Researcher: How can a small protein cover a greasy helical surface while also satisfying the polar and charged groups around it? That is the problem at this site on bacterial transketolase.

The target sequence is: MAYATNKADIDDAIYALRLRLKILDLIRKAKSGHTAGSLSCIDFIYILYKHILQINQKYIHDPNRDRYIQSKGHAVEALYIVLSEMGYFDPQLLDTYLGFCSDFIGHVTKKVPGIEQSTGSLGHGLSLGAGIALSGQLNSQSYRVFVLLGDGEMTEGSVWEAALFSAHYKLSNLIAVVDRNRLQITDTTDILMKTEPLADKFTSFGWHVVEIDGHDITQLKTSLGSPPSYKDKPTVILMNTIKGSGISYMENDITWHHKVPTDEEYNLAVNEIKTKIQLMRA

The starting minibinder is: SNLVELAEDIVYYIVGNYVEQGDYDRAREAFDQLHQIFRDFARDINYSDEDIEELDRAFEELREEYLG

Co-folded model of the target and the binder:
Amino acid sequence: MAYATNKADIDDAIYALRLRLKILDLIRKAKSGHTAGSLSCIDFIYILYKHILQINQKYIHDPNRDRYIQSKGHAVEALYIVLSEMGYFDPQLLDTYLGFCSDFIGHVTKKVPGIEQSTGSLGHGLSLGAGIALSGQLNSQSYRVFVLLGDGEMTEGSVWEAALFSAHYKLSNLIAVVDRNRLQITDTTDILMKTEPLADKFTSFGWHVVEIDGHDITQLKTSLGSPPSYKDKPTVILMNTIKGSGISYMENDITWHHKVPTDEEYNLAVNEIKTKIQLMRA
Amino acid sequence: SNLVELAEDIVYYIVGNYVEQGDYDRAREAFDQLHQIFRDFARDINYSDEDIEELDRAFEELREEYLG
Repeated sequence: MAYATNKADIDDAIYALRLRLKILDLIRKAKSGHTAGSLSCIDFIYILYKHILQINQKYIHDPNRDRYIQSKGHAVEALYIVLSEMGYFDPQLLDTYLGFCSDFIGHVTKKVPGIEQSTGSLGHGLSLGAGIALSGQLNSQSYRVFVLLGDGEMTEGSVWEAALFSAHYKLSNLIAVVDRNRLQITDTTDILMKTEPLADKFTSFGWHVVEIDGHDITQLKTSLGSPPSYKDKPTVILMNTIKGSGISYMENDITWHHKVPTDEEYNLAVNEIKTKIQLMRA
Repeated sequence: SNLVELAEDIVYYIVGNYVEQGDYDRAREAFDQLHQIFRDFARDINYSDEDIEELDRAFEELREEYLG
């Protein structure tokens, strides 16, 4: 009775689980990549492109398109997989990932169709997003700018200068999304950034702050679809995520930051995801 | 300073795109707008005259780089 209204969210959750397998296969075939980091944000990137961005992939230079900037470079595999699934390029091009002269490198590059800016791992994505959002306001354009930041970037002074600038100029079309992936405590040592200082810092800088479970499809859709909630404030969405999310033996295991799955580990992941999907389709 | 780095990133995106398109009229207009926006920002957040002079010097260098 009560669960029929969540059918679309269940279908999206199932699809995101399958995207995890595509990420692992990409990394396995390339023998290198950002396994745990890509898994932590895949739900967000999928929901963003599938349901939130006002874009036309047949007119990728539409001046009124929503923009996405990925400042978190250690998750580029998730972005490549989502762009491929959304039809931005031929999926067979991913066979060249990390190959000699490939456009598909281990960092975000605008050589790939659908990527707005090359951001690498420098943590300048919020300043670039602020510039794009400012341009939209100066030209009376209604597009939104979404910026994905890693939690490691929150120590960069340039992030906070961009945050102050954005609030000063009331860039309500700017949405920052922070992938807060720390080891989740179960029976192990937990190294978490306290939510209170980060949420309070953004609030003090003049931002509207939203905190969510970054793996909850409904919370992703609601939080990403709501901005601008205030016409004179940028929005930050603090996503609580699990490094390695979706694959039990990868979750909260720091060895999976750069580890490449073996064929056996990949097959275990396939079987686990298959079982999860069967249980969700009841 | 961090303000100069922010200005460099925003100028790179906005002015750099007009230059790449060969639209130097819009590039110059955008540059002058951004310079004034950053001066107003620095003043509004109580930067010293010396810090604003540093910002102005950075914009002179950026003008040479993009519009020279």

Modeller: All structures and binding outcomes here are computed, with no experiment behind them. The binder has 68 residues, so any number above 100 belongs to the target. Binder helix 1 lies along the target from His124 to Ser135, while helix 2 faces Leu164, Phe165, His168 and Tyr169.

Researcher: What happens with N2Y and F41H together?

Modeller: Predicted binding is far weaker. Originally, Asn2 in helix 1 rests against target Glu161, and Phe41 in helix 2 sits among Leu164, Phe165, His168 and Tyr169. The candidate cannot be placed reliably, so its contacts explain nothing, and neither swap can be singled out.

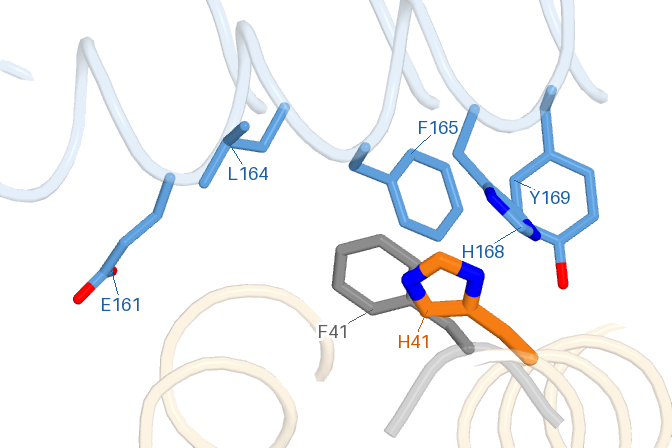
F41H is shown near target Phe165, His168 and Tyr169, with the old side chain gray, the new one orange and target residues blue. Each close-up shows one of several predicted models, with close polar atoms joined by dashes; only those that persist from model to model count as bonds in the text.

Researcher: And F41M alone?

Modeller: It scores far below the parent sequence, still the starting design. Methionine keeps Leu164, Phe165 and Tyr169 but loses His168 and a backbone hydrogen bond to Tyr169. A flexible chain probably fits this aromatic patch less well than a broad ring.

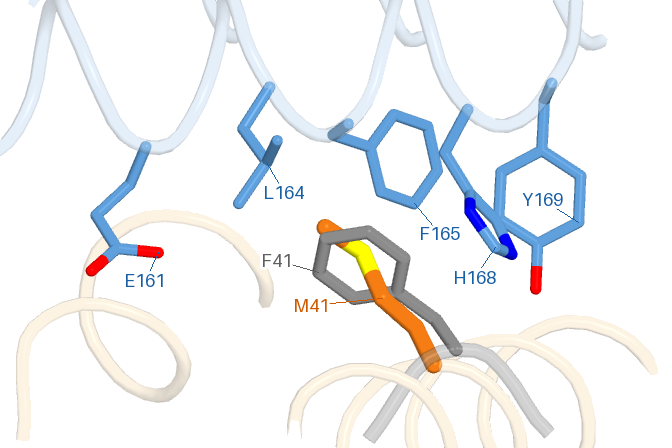
F41M is shown with target Leu164, Phe165, His168 and Tyr169.

Researcher: What about I37V, one turn earlier?

Modeller: Predicted affinity is lower. Valine, one carbon smaller, still meets Phe165 and Tyr169 but no longer reaches Leu138, which may be the cost. Elsewhere, binder Glu20 gains a salt bridge to Lys110, and Tyr47 loses its hydrogen bond to Glu161.

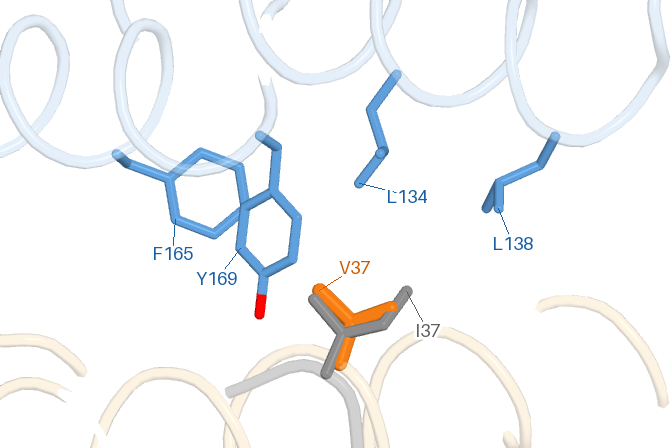
I37V is shown with target Leu138, Phe165 and Tyr169.

Researcher: How does Q21N fare?

Modeller: Predicted binding is about the same. Neither amide makes lasting contact with the target from this helix 1 position, and the parent sequence stays.

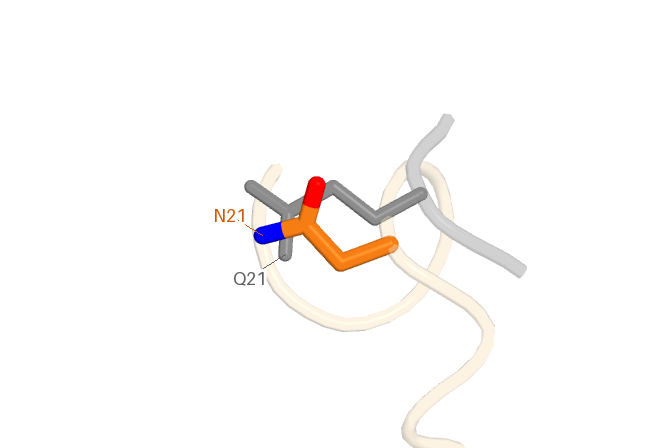
Q21N is shown with no target residue close enough to draw.

Researcher: What does F41Y do?

Modeller: It outperforms the parent sequence in silico and replaces it. Tyrosine keeps a six-membered ring against Phe165, His168 and Tyr169 while adding a hydroxyl. However, its Leu164 contact and backbone hydrogen bond to Tyr169 drop out, as does the bond from Tyr47 to Glu161, so these contacts leave the gain unexplained.

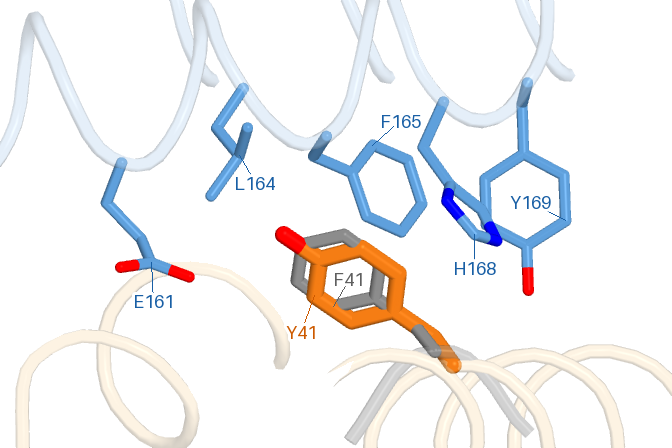
F41Y is shown with target Glu161, Phe165, His168 and Tyr169.

Researcher: On that background, what about N2F with Y13F?

Modeller: Predicted affinity is much lower. Both sit in helix 1: Phe2 still touches Glu161, while Phe13 keeps Gln117 and Ile132 and adds Leu128. Each swap removes a polar group beside a polar target residue, a plausible cost, but their effects cannot be separated.

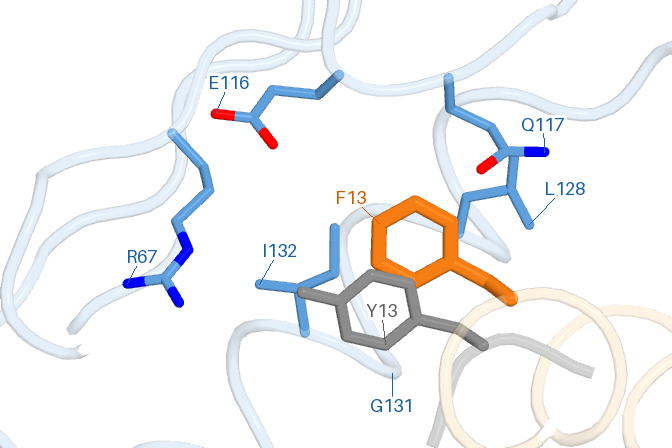
Y13F is shown with target Gln117, Leu128 and Ile132.

Researcher: And Y13Q by itself?

Modeller: It scores about level with the parent sequence and is not kept. Glutamine hydrogen-bonds to Gln117, which tyrosine only leaned on, and lies against Gly131 and Ile132. Binder Tyr12 also picks up Leu128. A ring at position 13 therefore seems dispensable.

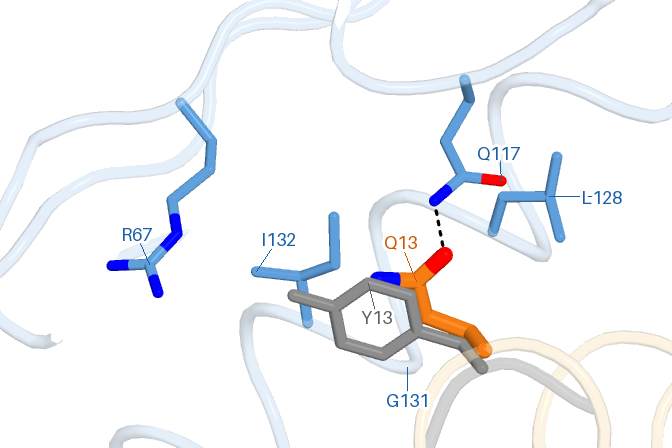
Y13Q is shown with target Gln117, Gly131 and Ile132.

Researcher: What comes of D44P in helix 2?

Modeller: The candidate underperforms in silico. Asp44 hydrogen-bonds to target His168, whereas proline merely touches it. Proline also lacks the backbone NH that a helix uses, so both the lost bond and local strain may contribute.

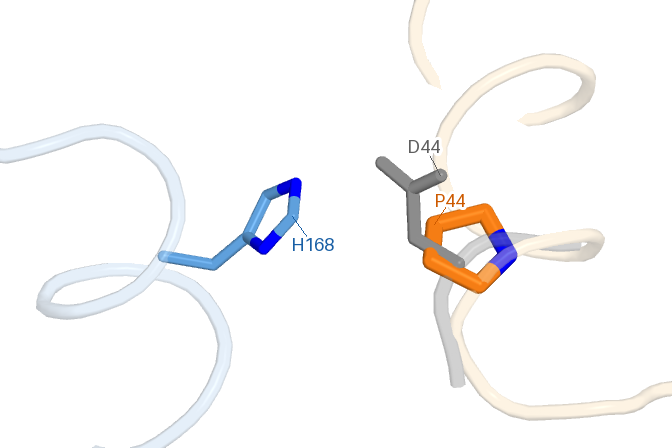
D44P is shown with target His168.

Researcher: How about Y12L in helix 1?

Modeller: Predicted binding is weaker. Tyr12 only grazes Gln117 and Leu128, and leucine has no persistent contact at all. The larger ring may usefully cover the edge of the interface, though such light contact is thin evidence.

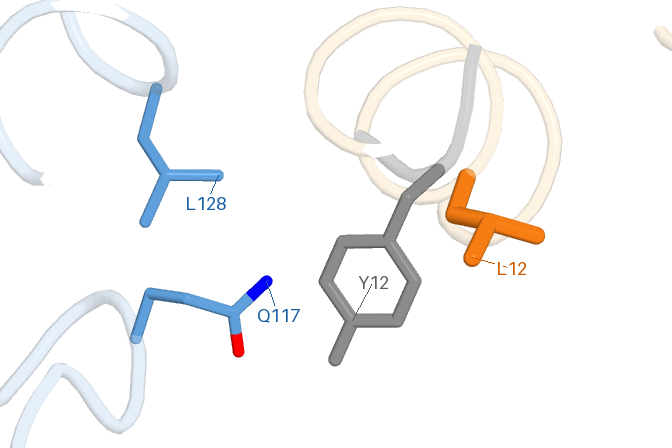
Y12L is shown with target Gln117 and Leu128.

Researcher: What if D40G and D44M come together?

Modeller: That candidate scores far below the parent sequence. Gly40 gives up a faint contact with Tyr169, and Met44 touches His168 without the hydrogen bond. Helix 1 contacts shift too: Leu6 leaves Glu161, Leu3 gains a backbone hydrogen bond to it, and Tyr12 meets Gln117. The missing His168 bond could matter, as could glycine loosening helix 2.

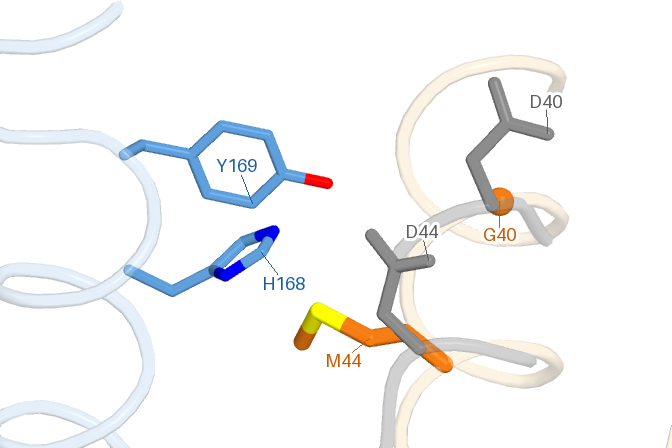
D44M and D40G are shown with target His168 and Tyr169.

Researcher: What does Y13N give?

Modeller: Much lower predicted affinity. Like glutamine, asparagine hydrogen-bonds to Gln117 and keeps Ile132, but it touches Leu128 rather than Gly131. Its shorter reach may make that bond awkward to form, although the contacts hardly account for so large a difference.

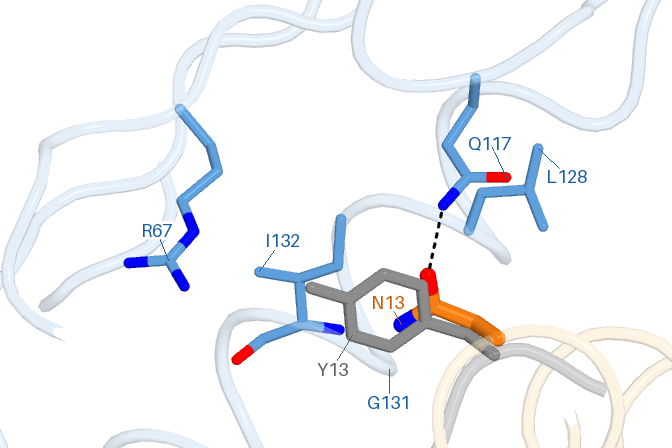
Y13N is shown with target Gln117, Leu128 and Ile132.

Researcher: And Y47R, in the loop after helix 2?

Modeller: Predicted binding is stronger, so it joins F41Y in the parent sequence. Tyr47 was only brushing target Glu161, whereas arginine forms a salt bridge with it. A long, positive side chain appears well suited to that carboxylate. Meanwhile, Asn2 gains Gly157, Asp9 and Tyr12 gain Leu128, and Tyr13 leaves Gln117.

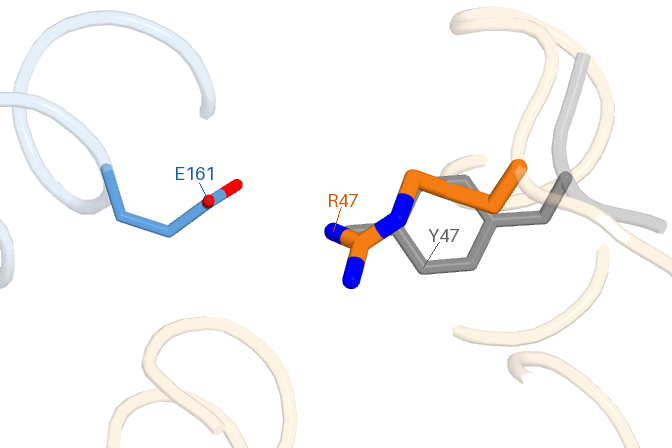
Y47R is shown with target Glu161.

Researcher: What about I10E with Y13E?

Modeller: The pair underperforms badly in silico. Glu10 takes isoleucine's place on helix 1 against Gly131 and Phe165, while Glu13 keeps Ile132 and hydrogen-bonds to Gln117. Binder Gln33 loses Leu138, and Tyr41 loses a hydrogen bond to the Phe165 backbone. Stripping water from carboxylates against a nonpolar surface is probably costly, though neither swap is tested alone.

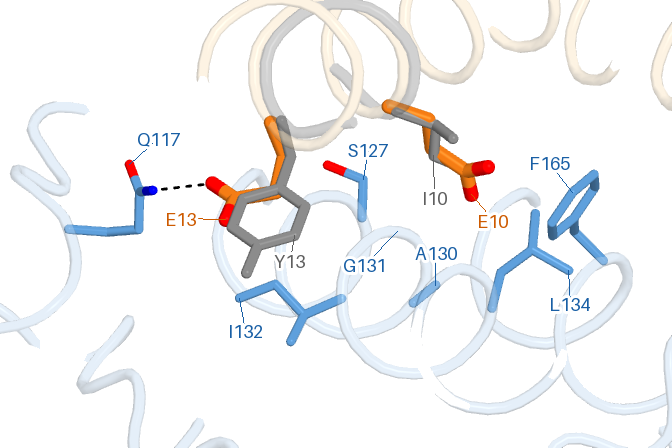
I10E and Y13E are shown with target Gln117, Gly131, Ile132 and Phe165.

Researcher: How does Q36E compare?

Modeller: Predicted affinity is essentially unchanged, and the swap is left behind. Neither residue at this helix 2 position engages the target steadily, which may be why the charge is tolerated.

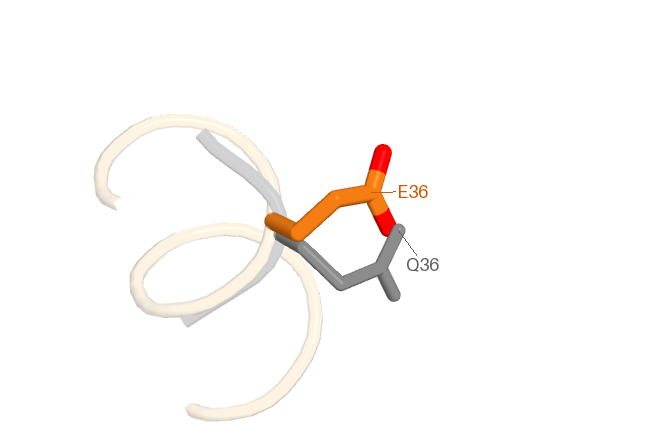
Q36E is shown with no target residue near enough to draw.

Researcher: And L3K, near the start of helix 1?

Modeller: Predicted binding is far weaker. Leu3 hardly reaches Glu161; lysine settles against it, and the Arg47 salt bridge disappears. Ile37 also loses Phe165, and Tyr12 trades Leu128 for a hydrogen bond to Gln117. A second positive group may be displacing arginine without forming a bridge of its own.

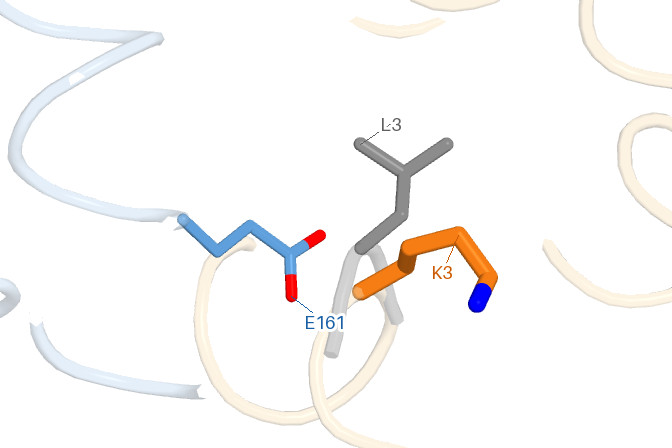
L3K is shown with target Glu161.

Researcher: What happens with Y41H?

Modeller: It scores far below the parent sequence. By now, Tyr41 hydrogen-bonds to Glu161 and the Phe165 backbone, and has a backbone hydrogen bond with Tyr169. Histidine still touches Phe165, His168 and Tyr169 but makes none of those bonds. Its smaller, more polar ring apparently cannot stand in for tyrosine's.

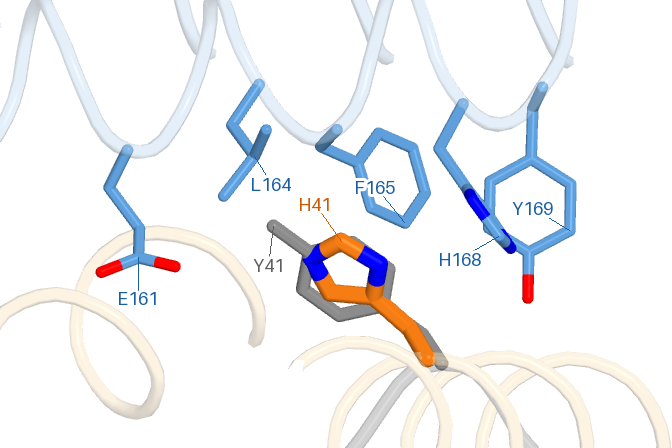
Y41H is shown with target Glu161, Phe165, His168 and Tyr169.

Researcher: What about E20R with I45M?

Modeller: Predicted affinity is higher, and both swaps are kept. In helix 2, Ile45 was only skimming Glu161 and Leu164, while methionine nestles against Leu164. In helix 1, Glu20 had slight contact with Lys110, and arginine puts a like charge near it, normally a penalty. Tyr41 also loses its bond to the Phe165 backbone. Better nonpolar packing is a plausible explanation, but neither swap can take the credit alone.

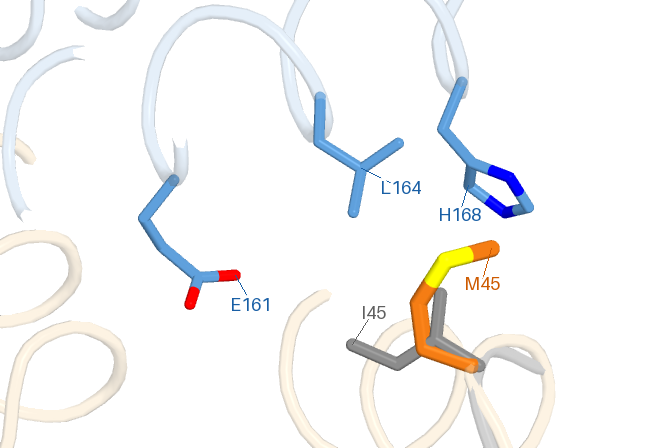
I45M is shown with target Glu161, Leu164 and His168.

Researcher: Which candidate is best overall?

Modeller: The one carrying E20R, F41Y, I45M and Y47R. Its predicted binding is far stronger than the starting design's, and its interface is modelled with confidence.

Its sequence is: SNLVELAEDIVYYIVGNYVRQGDYDRAREAFDQLHQIFRDYARDMNRSDEDIEELDRAFEELREEYLG

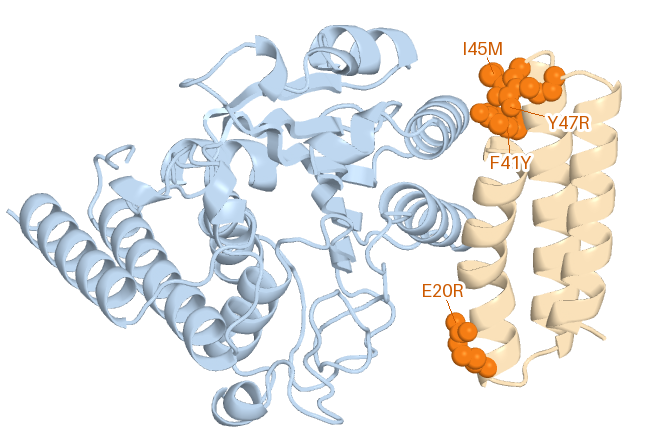
The final complex is shown with the target pale blue, the binder pale orange and the side chains that differ from the start as orange spheres.

Researcher: So what does this target want from a binder?

Modeller: The predictions favor a nonpolar core with polar partners at its rim. Binder Leu6, Ile10, Ile37, Phe38 and Tyr41 gather around target Phe165. Position 41 does best with tyrosine, ahead of phenylalanine, and poorly with methionine or histidine. Position 37 prefers isoleucine's reach to valine's. Met45 covers Leu164, though its benefit is seen only alongside Arg20.

At the rim, they favor arginine at 47 for target Glu161, aspartate at 44 for His168, and tyrosine over leucine at 12. Asp9 hydrogen-bonds to His124 and Ser127 but is never varied. Position 13 accepts tyrosine or glutamine, while the swaps at 21 and 36 make little difference.

They argue against asparagine at 13, proline at 44 and lysine at 3. Less certainly, because the evidence comes from paired swaps, they also disfavor acids at 10 and 13, phenylalanines at 2 and 13, and glycine at 40 with methionine at 44.